# Redesigning a Minibinder for a Papilio Odorant-Binding Protein

The target was general odorant-binding protein 2-like from Papilio: MDMGLLHWCLSCALAGLALTAAPAAATAEIMSHVTAHFGQTLEECREESGLTMDMMEAFAHYWSEDFGKATVQREFGCALICMSHKFSLLQDDVRLHHLNMDDYIRSFPNGELLSTKMVSMIHECERQYDSVEDDCDRIVDVSLCFRSAAQREGIAPNLAMVEAALEQYT

The starting design was a 71-residue minibinder: QPLTLEEKKQKLTKLQKSLVEAQDYLKKAEKALAKNNTKAAREKVKWTELFIRVAKRKIAKLEAQIAAMEQ

The site was largely helical and acidic, with a nonpolar patch at target M53, M56 and A60. Binder helix 1 met target E43, R46 and M53, while helix 2 crossed the patch and reached the target's C-terminal residues. All structures and outcomes here reflect a computational model's view of the interface, not laboratory measurement. Each trial was compared with the baseline, the best design up to that point.

## Contacts around target R46 and H61

In trial 1, E21R with E43P was predicted to be highly unfavorable for binding. Binder E21 had formed a salt bridge with target R46, and binder E43 had rested against target H61. The variant could not be placed reliably. Arginine may have repelled R46, and proline may have distorted helix 2.

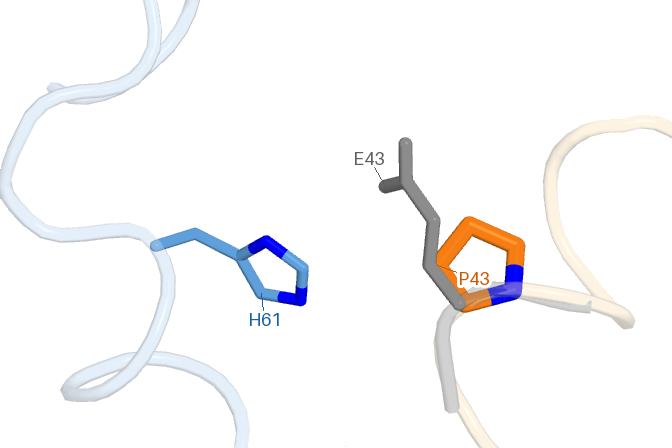
E43P near target H61, with the variant laid onto the earlier pose, the old side chain gray, the new one orange and the target residue blue. These views use one predicted model apiece and draw its polar contacts as dashes; a bond that most other predictions lack is treated as absent in the text.

In trial 2, the combination K11Y, E21Q, K46Q and F51L was predicted to hurt binding severely. It removed the charges that had paired with target E44, R46 and E163, and shrank the side chain against target M56. No dependable pose emerged, plausibly because so much charge pairing disappeared together.

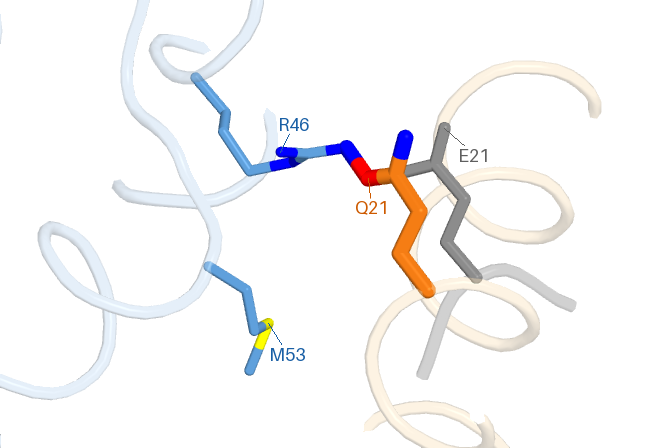
E21Q beside target R46 and M53.

Against the baseline, E21D, E43D, K44L and K46E in trial 3 were expected to lose heavily on binding. The binder's placement became uncertain. Its K44 had lain against target E57 and its K46 had paired with target E163, so losing one positive charge and reversing another probably suited this acidic surface poorly.

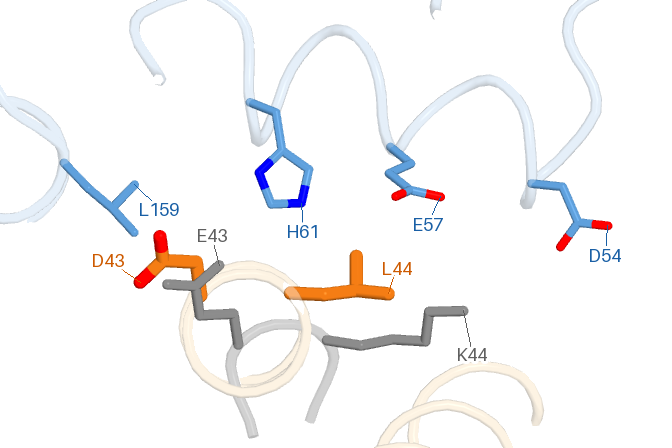
E43D and K44L with target D54, E57, H61 and L159.

When introduced in trial 4, E21Q, A22N, K44F and R57Q greatly impaired predicted binding. Glutamine could not preserve the salt bridges to target R46 and E167, phenylalanine replaced a lysine beside target E57, and asparagine added polarity near target M53. Without a credible pose, these remained possible causes only.

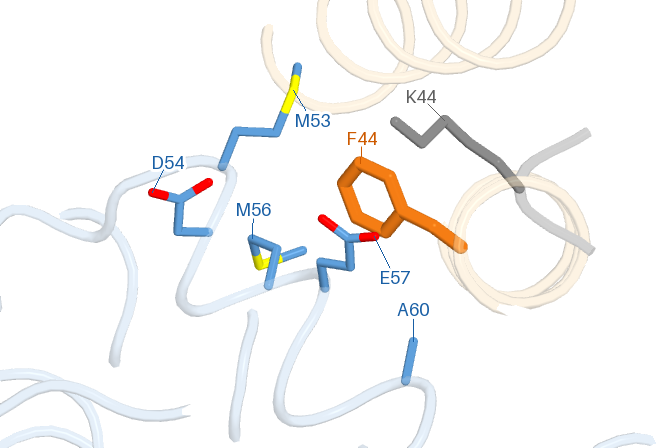
K44F among target M53, D54, M56, E57 and A60.

In trial 5, E21D and E43S improved predicted affinity. The shorter binder D21 kept the salt bridge to target R46, while S43 replaced packing against target H61 with a hydrogen bond. Binder L15 and F51 gained contact with target E43, although K17 came near the like-charged target R46. Shorter side chains may have allowed a closer fit. Both mutations entered the baseline.

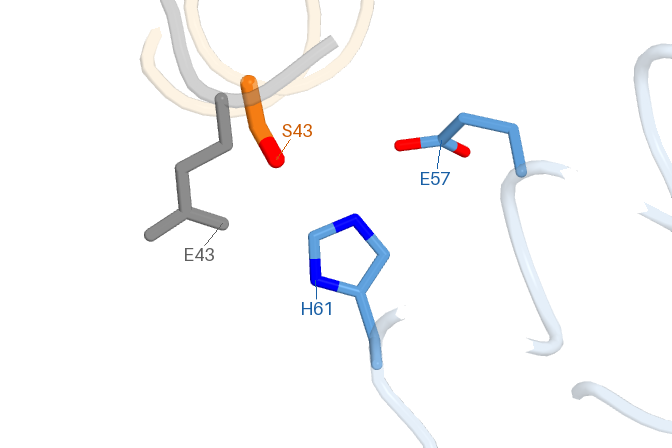
E43S beside target E57 and H61.

## The central patch and its borders

Trial 6 combined K46L, L50F, F51R and R57N, and the prediction was strongly unfavorable. The binder adopted a different pose, with F50 against target H85 and L90 and R51 lacking a stable partner. Removing the salt bridges to target E163 and E167, while putting a charge where F51 had met target M56, probably undermined the original arrangement.

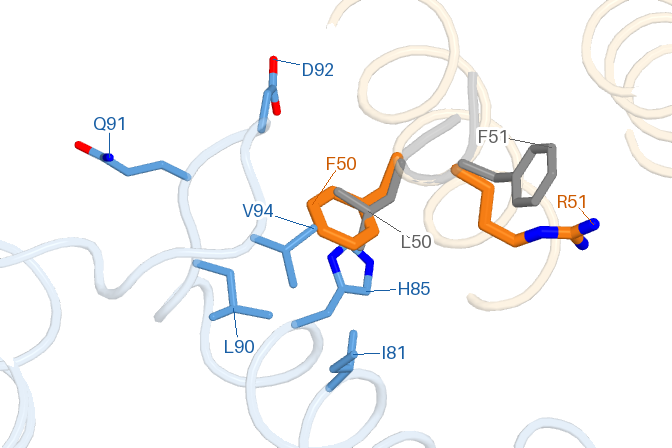
L50F and F51R near target I81, H85, L90 and D92, with the old binder laid onto the new pose.

The Y25F, F51H and R53E changes of trial 7 hurt modelled binding badly. Lacking a hydroxyl, binder F25 lost the hydrogen bond to target D54, and its contact with target E57 also disappeared. Binder H51 only grazed the patch, and E53 set a negative charge beside target E167, formerly a salt-bridge partner. Each could have contributed.

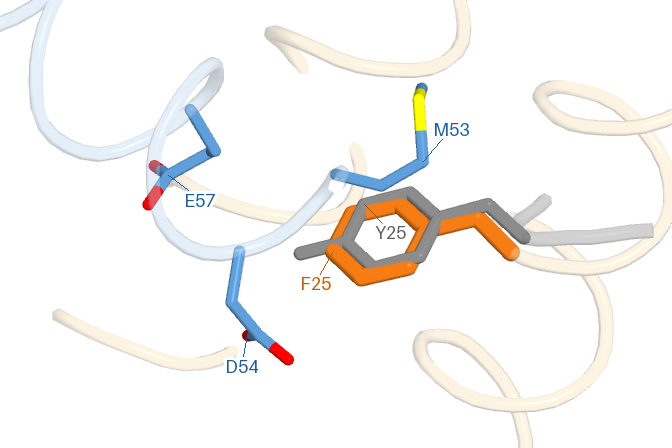
Y25F with target M53, D54 and E57.

In trial 8, A22M and V54I roughly tied with the baseline on predicted binding. Both positions had made only marginal contact; now binder M22 reached target E43 and M53, and I54 reached target L166 and Y169. However, binder S18 lost its hold on target E43, and W47 left target M56, perhaps cancelling the gains. The pair was not kept.

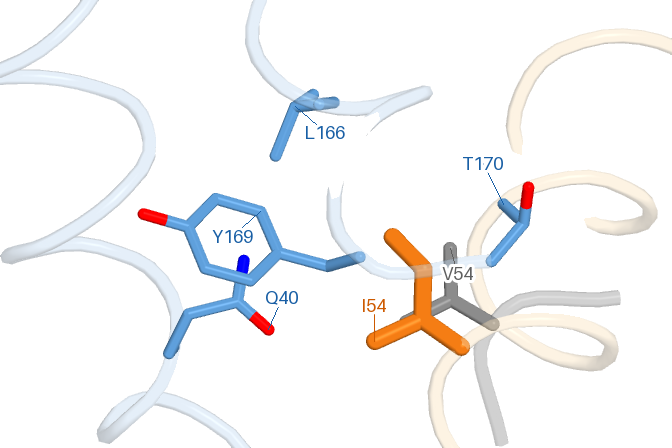
V54I with target Q40, L166, Y169 and T170.

Introduced together in trial 9, W47T and V54I impaired computed binding. Binder W47 had spanned target M53, M56, E57 and A60, whereas threonine retained E57 and hydrogen-bonded to target H61. Binder I54 met target L166 and T170, but L15 and F51 lost contact with target E43. In this setting, the new contacts apparently failed to repay the lost packing.

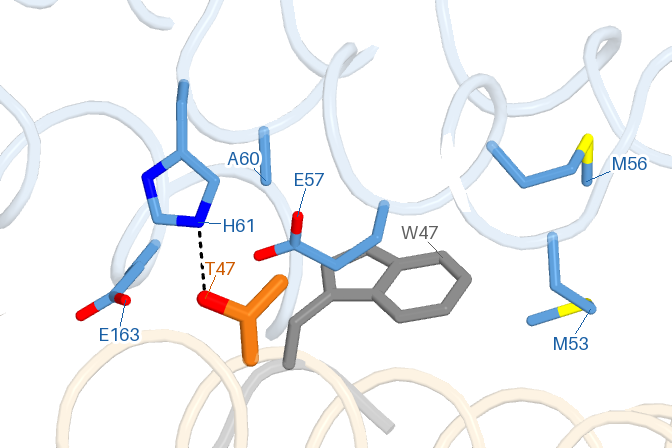
W47T among target M53, M56, E57, A60 and H61.

## The polar edge near target Q40 and R46

In trial 10, K17P, D21W and K58A sharply weakened predicted affinity. Tryptophan removed the acid paired with target R46, and alanine removed the side chain that hydrogen-bonded to target Q40. Proline may also have disrupted helix 1, but no trustworthy pose was available to distinguish these explanations.

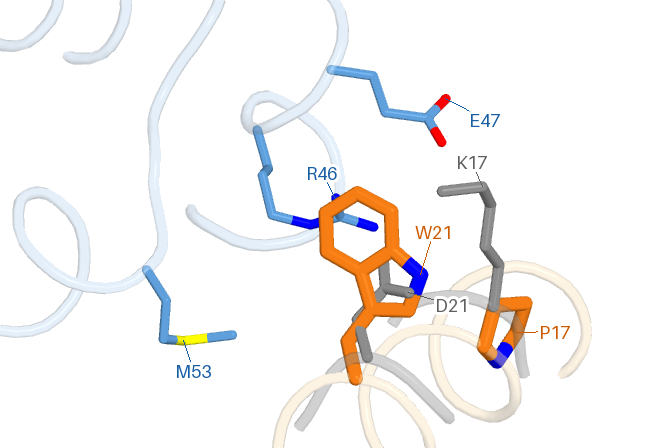
D21W and K17P near target R46, E47 and M53.

For R57K and K58Y in trial 11, the computed effect was very unfavorable. Binder R57 had engaged target E167 and T170, and K58 had hydrogen-bonded to target Q40. The variant had no well-defined placement. Position 57 kept its charge but lost some reach, and tyrosine may have been a poor substitute for the flexible lysine at 58.

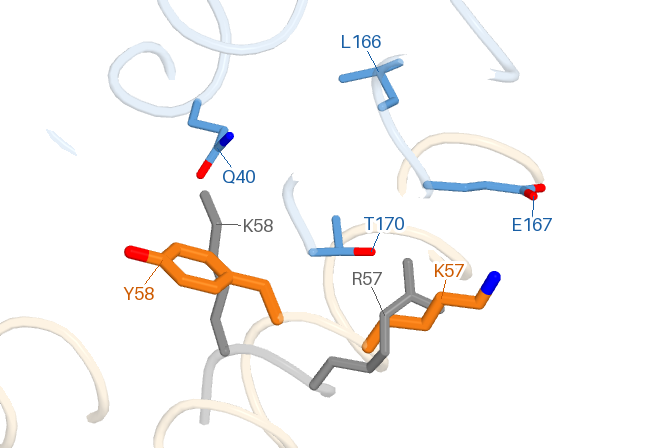
R57K and K58Y with target Q40, L166, E167 and T170.

In trial 12, the set S18D, V54I, K56E and R57K was predicted to hurt binding greatly. Binder S18 had hydrogen-bonded to target E43 and R46, so aspartate there may have repelled that glutamate. K56E altered no stable contact but made the binder more negative toward an acidic site. The pose was too uncertain to confirm either idea.

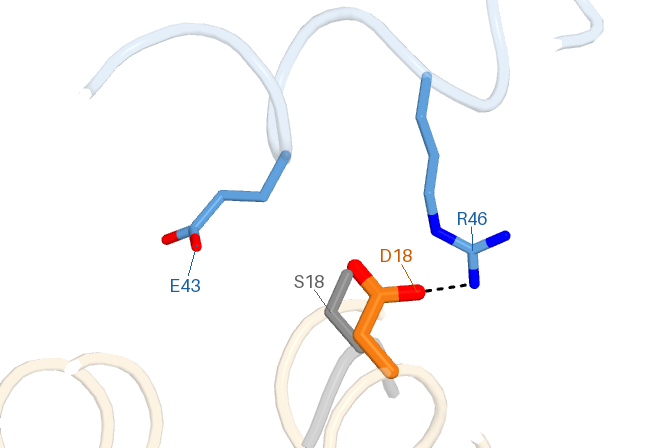
S18D beside target E43 and R46.

## The target's C-terminal end and the adjoining surface

Against the baseline, A22M, F51M, V54I and Q65E in trial 13 were expected to win on binding. Binder M22 met target E43, position 51 shifted from target E43 and M56 to L166, and I54 lay against target Y169 and T170. Binder R57 traded its salt bridge with target E167 for hydrogen bonds to the backbone of Q168 and T170.

Since A22M and V54I alone had tied, F51M or Q65E apparently made the difference. Flexible methionine was the likelier contributor, as E65 had no lasting target contact. All four were carried forward.

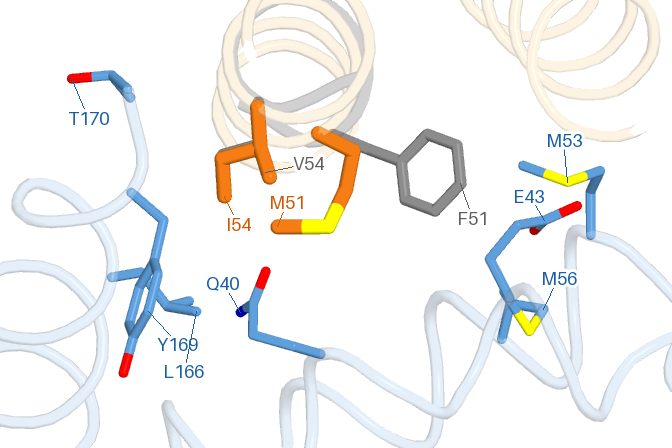
V54I and F51M with target E43, M56, L166, Y169 and T170.

When placed in this binder in trial 14, D21Y, Y25K and R53K severely impaired predicted binding. They removed the acid facing target R46 and the ring covering target M53, D54 and E57, and shortened the partner of target E167. No convincing pose remained, and the two helix 1 mutations seemed the more disruptive chemically.

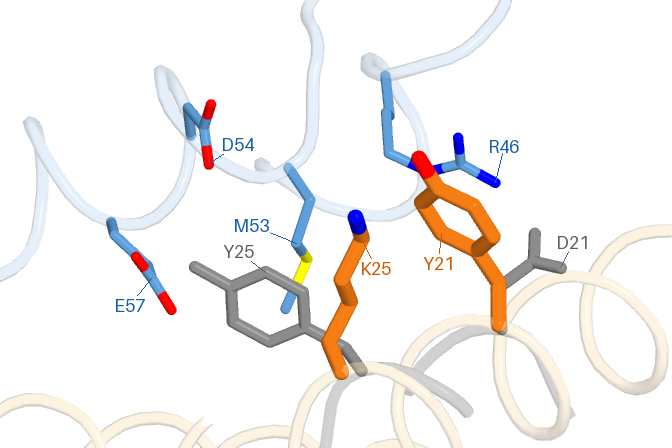
Y25K and D21Y near target R46, M53, D54 and E57.

In trial 15, K11I, I54V and K58R weakened modelled affinity. Binder I11 packed against target E44, and R58 formed a salt bridge with it. Yet V54 touched target L166 instead of Y169 and T170, and binder R57 lost its backbone hydrogen bonds to target Q168 and T170, gaining one to E167. A looser grip on the terminus may have outweighed the additions.

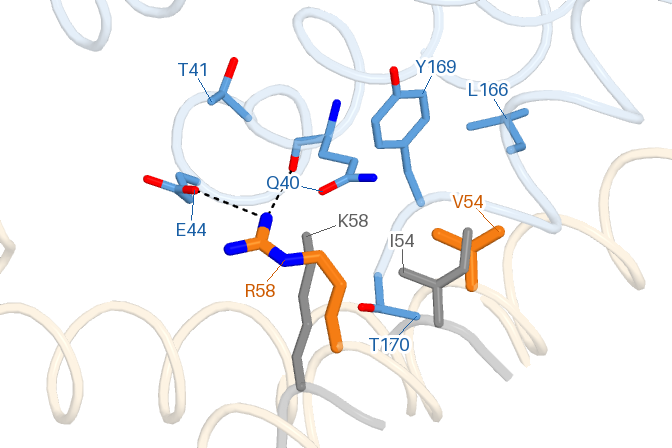
K58R and I54V with target Q40, E44, L166, Y169 and T170.

Trial 16 combined K11R, S18H, W47Y and R57I, with essentially no predicted effect on binding. Binder R11 formed salt bridges with target E43 and E44, and H18 contacted target E43, R46 and M53. Binder Y47 covered target A60 and L166 but left the methionines, while I57 kept only packing against target T170. Gains and losses seemed to balance, and the baseline stood.

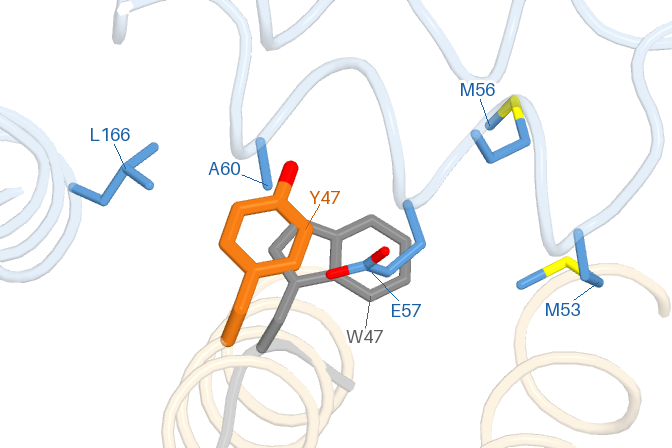
W47Y among target M53, M56, E57, A60 and L166.

## The surface around target M53 and E57

The M22S, Y25K, K44R and R57H changes of trial 17 hurt computed binding severely. Binder M22 had touched target E43, Y25 and K44 had met target E57, and R57 had held the target's terminus. The variant's position was unresolved. Losing the Y25 ring was a plausible cause, as in trial 14, but was never tested alone.

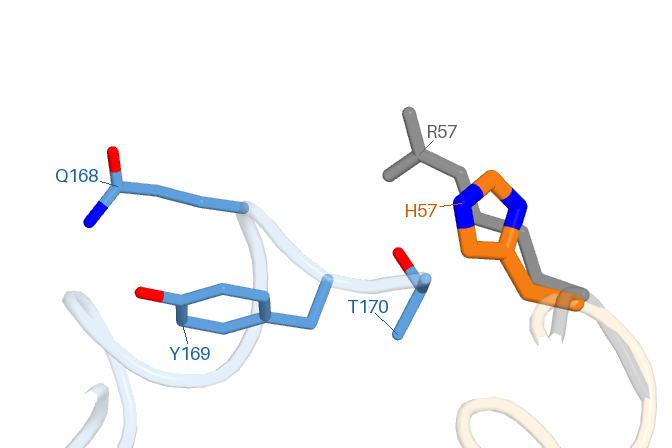
R57H near target Q168, Y169 and T170, with the variant laid onto the earlier pose.

Compared with the baseline, K39Q, W47T and A55V in trial 18 came out ahead on predicted binding. Binder T47 again exchanged broad packing for contact with target E57 and a hydrogen bond to H61. Binder K14 gained a salt bridge with target E47, M22 moved from target E43 to M53, and L50 met target E163. Neither Q39 nor V55 contacted the target consistently.

Unlike in trial 9, the binder had M22 and M51, which may have covered the surface that tryptophan vacated, although indirect effects of K39Q and A55V could not be excluded. All three mutations were kept.

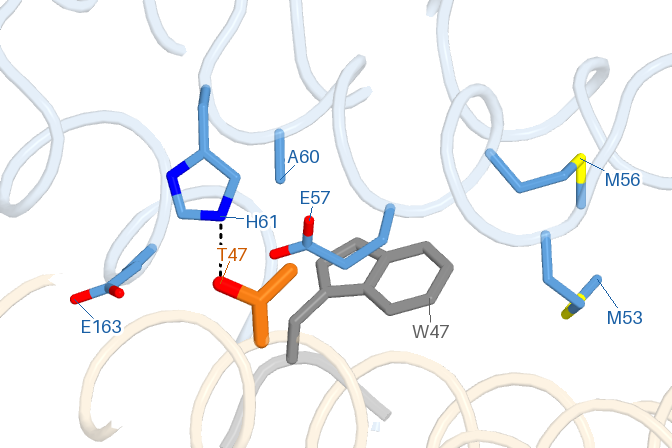
W47T with target M53, M56, E57, A60, H61 and E163.

## What the target wants from a binder

The best design came from trial 18 and had a confidently modelled interface, with predicted binding far better than at the start: QPLTLEEKKQKLTKLQKSLVDMQDYLKKAEKALAKNNTQAARSKVKTTELMIRIVKRKIAKLEAEIAAMEQ

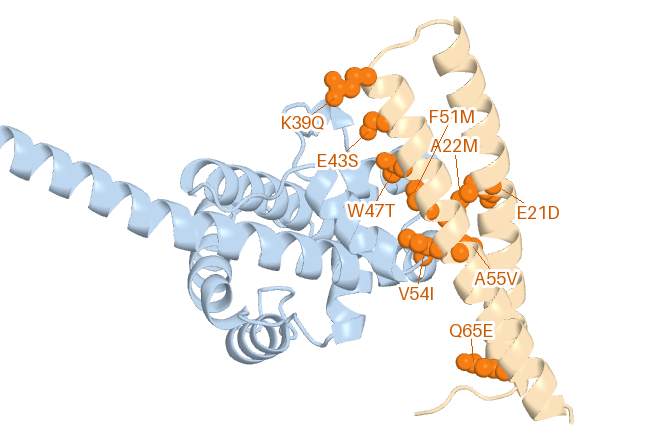
The final complex, with the target pale blue, the binder pale orange and the side chains that differ from the start as orange spheres.

On binder helix 1, the predictions favored a hydrogen-bonding residue at 18 and a short acid at 21 for target R46, methionine at 22 for target M53, and tyrosine at 25 to cover M53 and E57 while hydrogen-bonding to D54.

On helix 2, they favored nonpolar L50, M51 and I54 against target M56 and the C-terminal stretch. Binder K14, K46 and R53 supplied positive charges for target E47, E163 and E167, while K44 lay against target E57 and K58 bonded to the backbone of target Q40. Position 47 depended on context: a small hydrogen-bonding threonine was favored only in the design that also had methionines at 22 and 51.

The predictions disfavored combinations that put proline in a helix, placed acids at binder positions 18, 46 or 53, removed the acid at 21 or the tyrosine at 25, or made position 51 polar. Because the mutations came in groups, these preferences were inferences about the interface as a whole more than rules for single residues.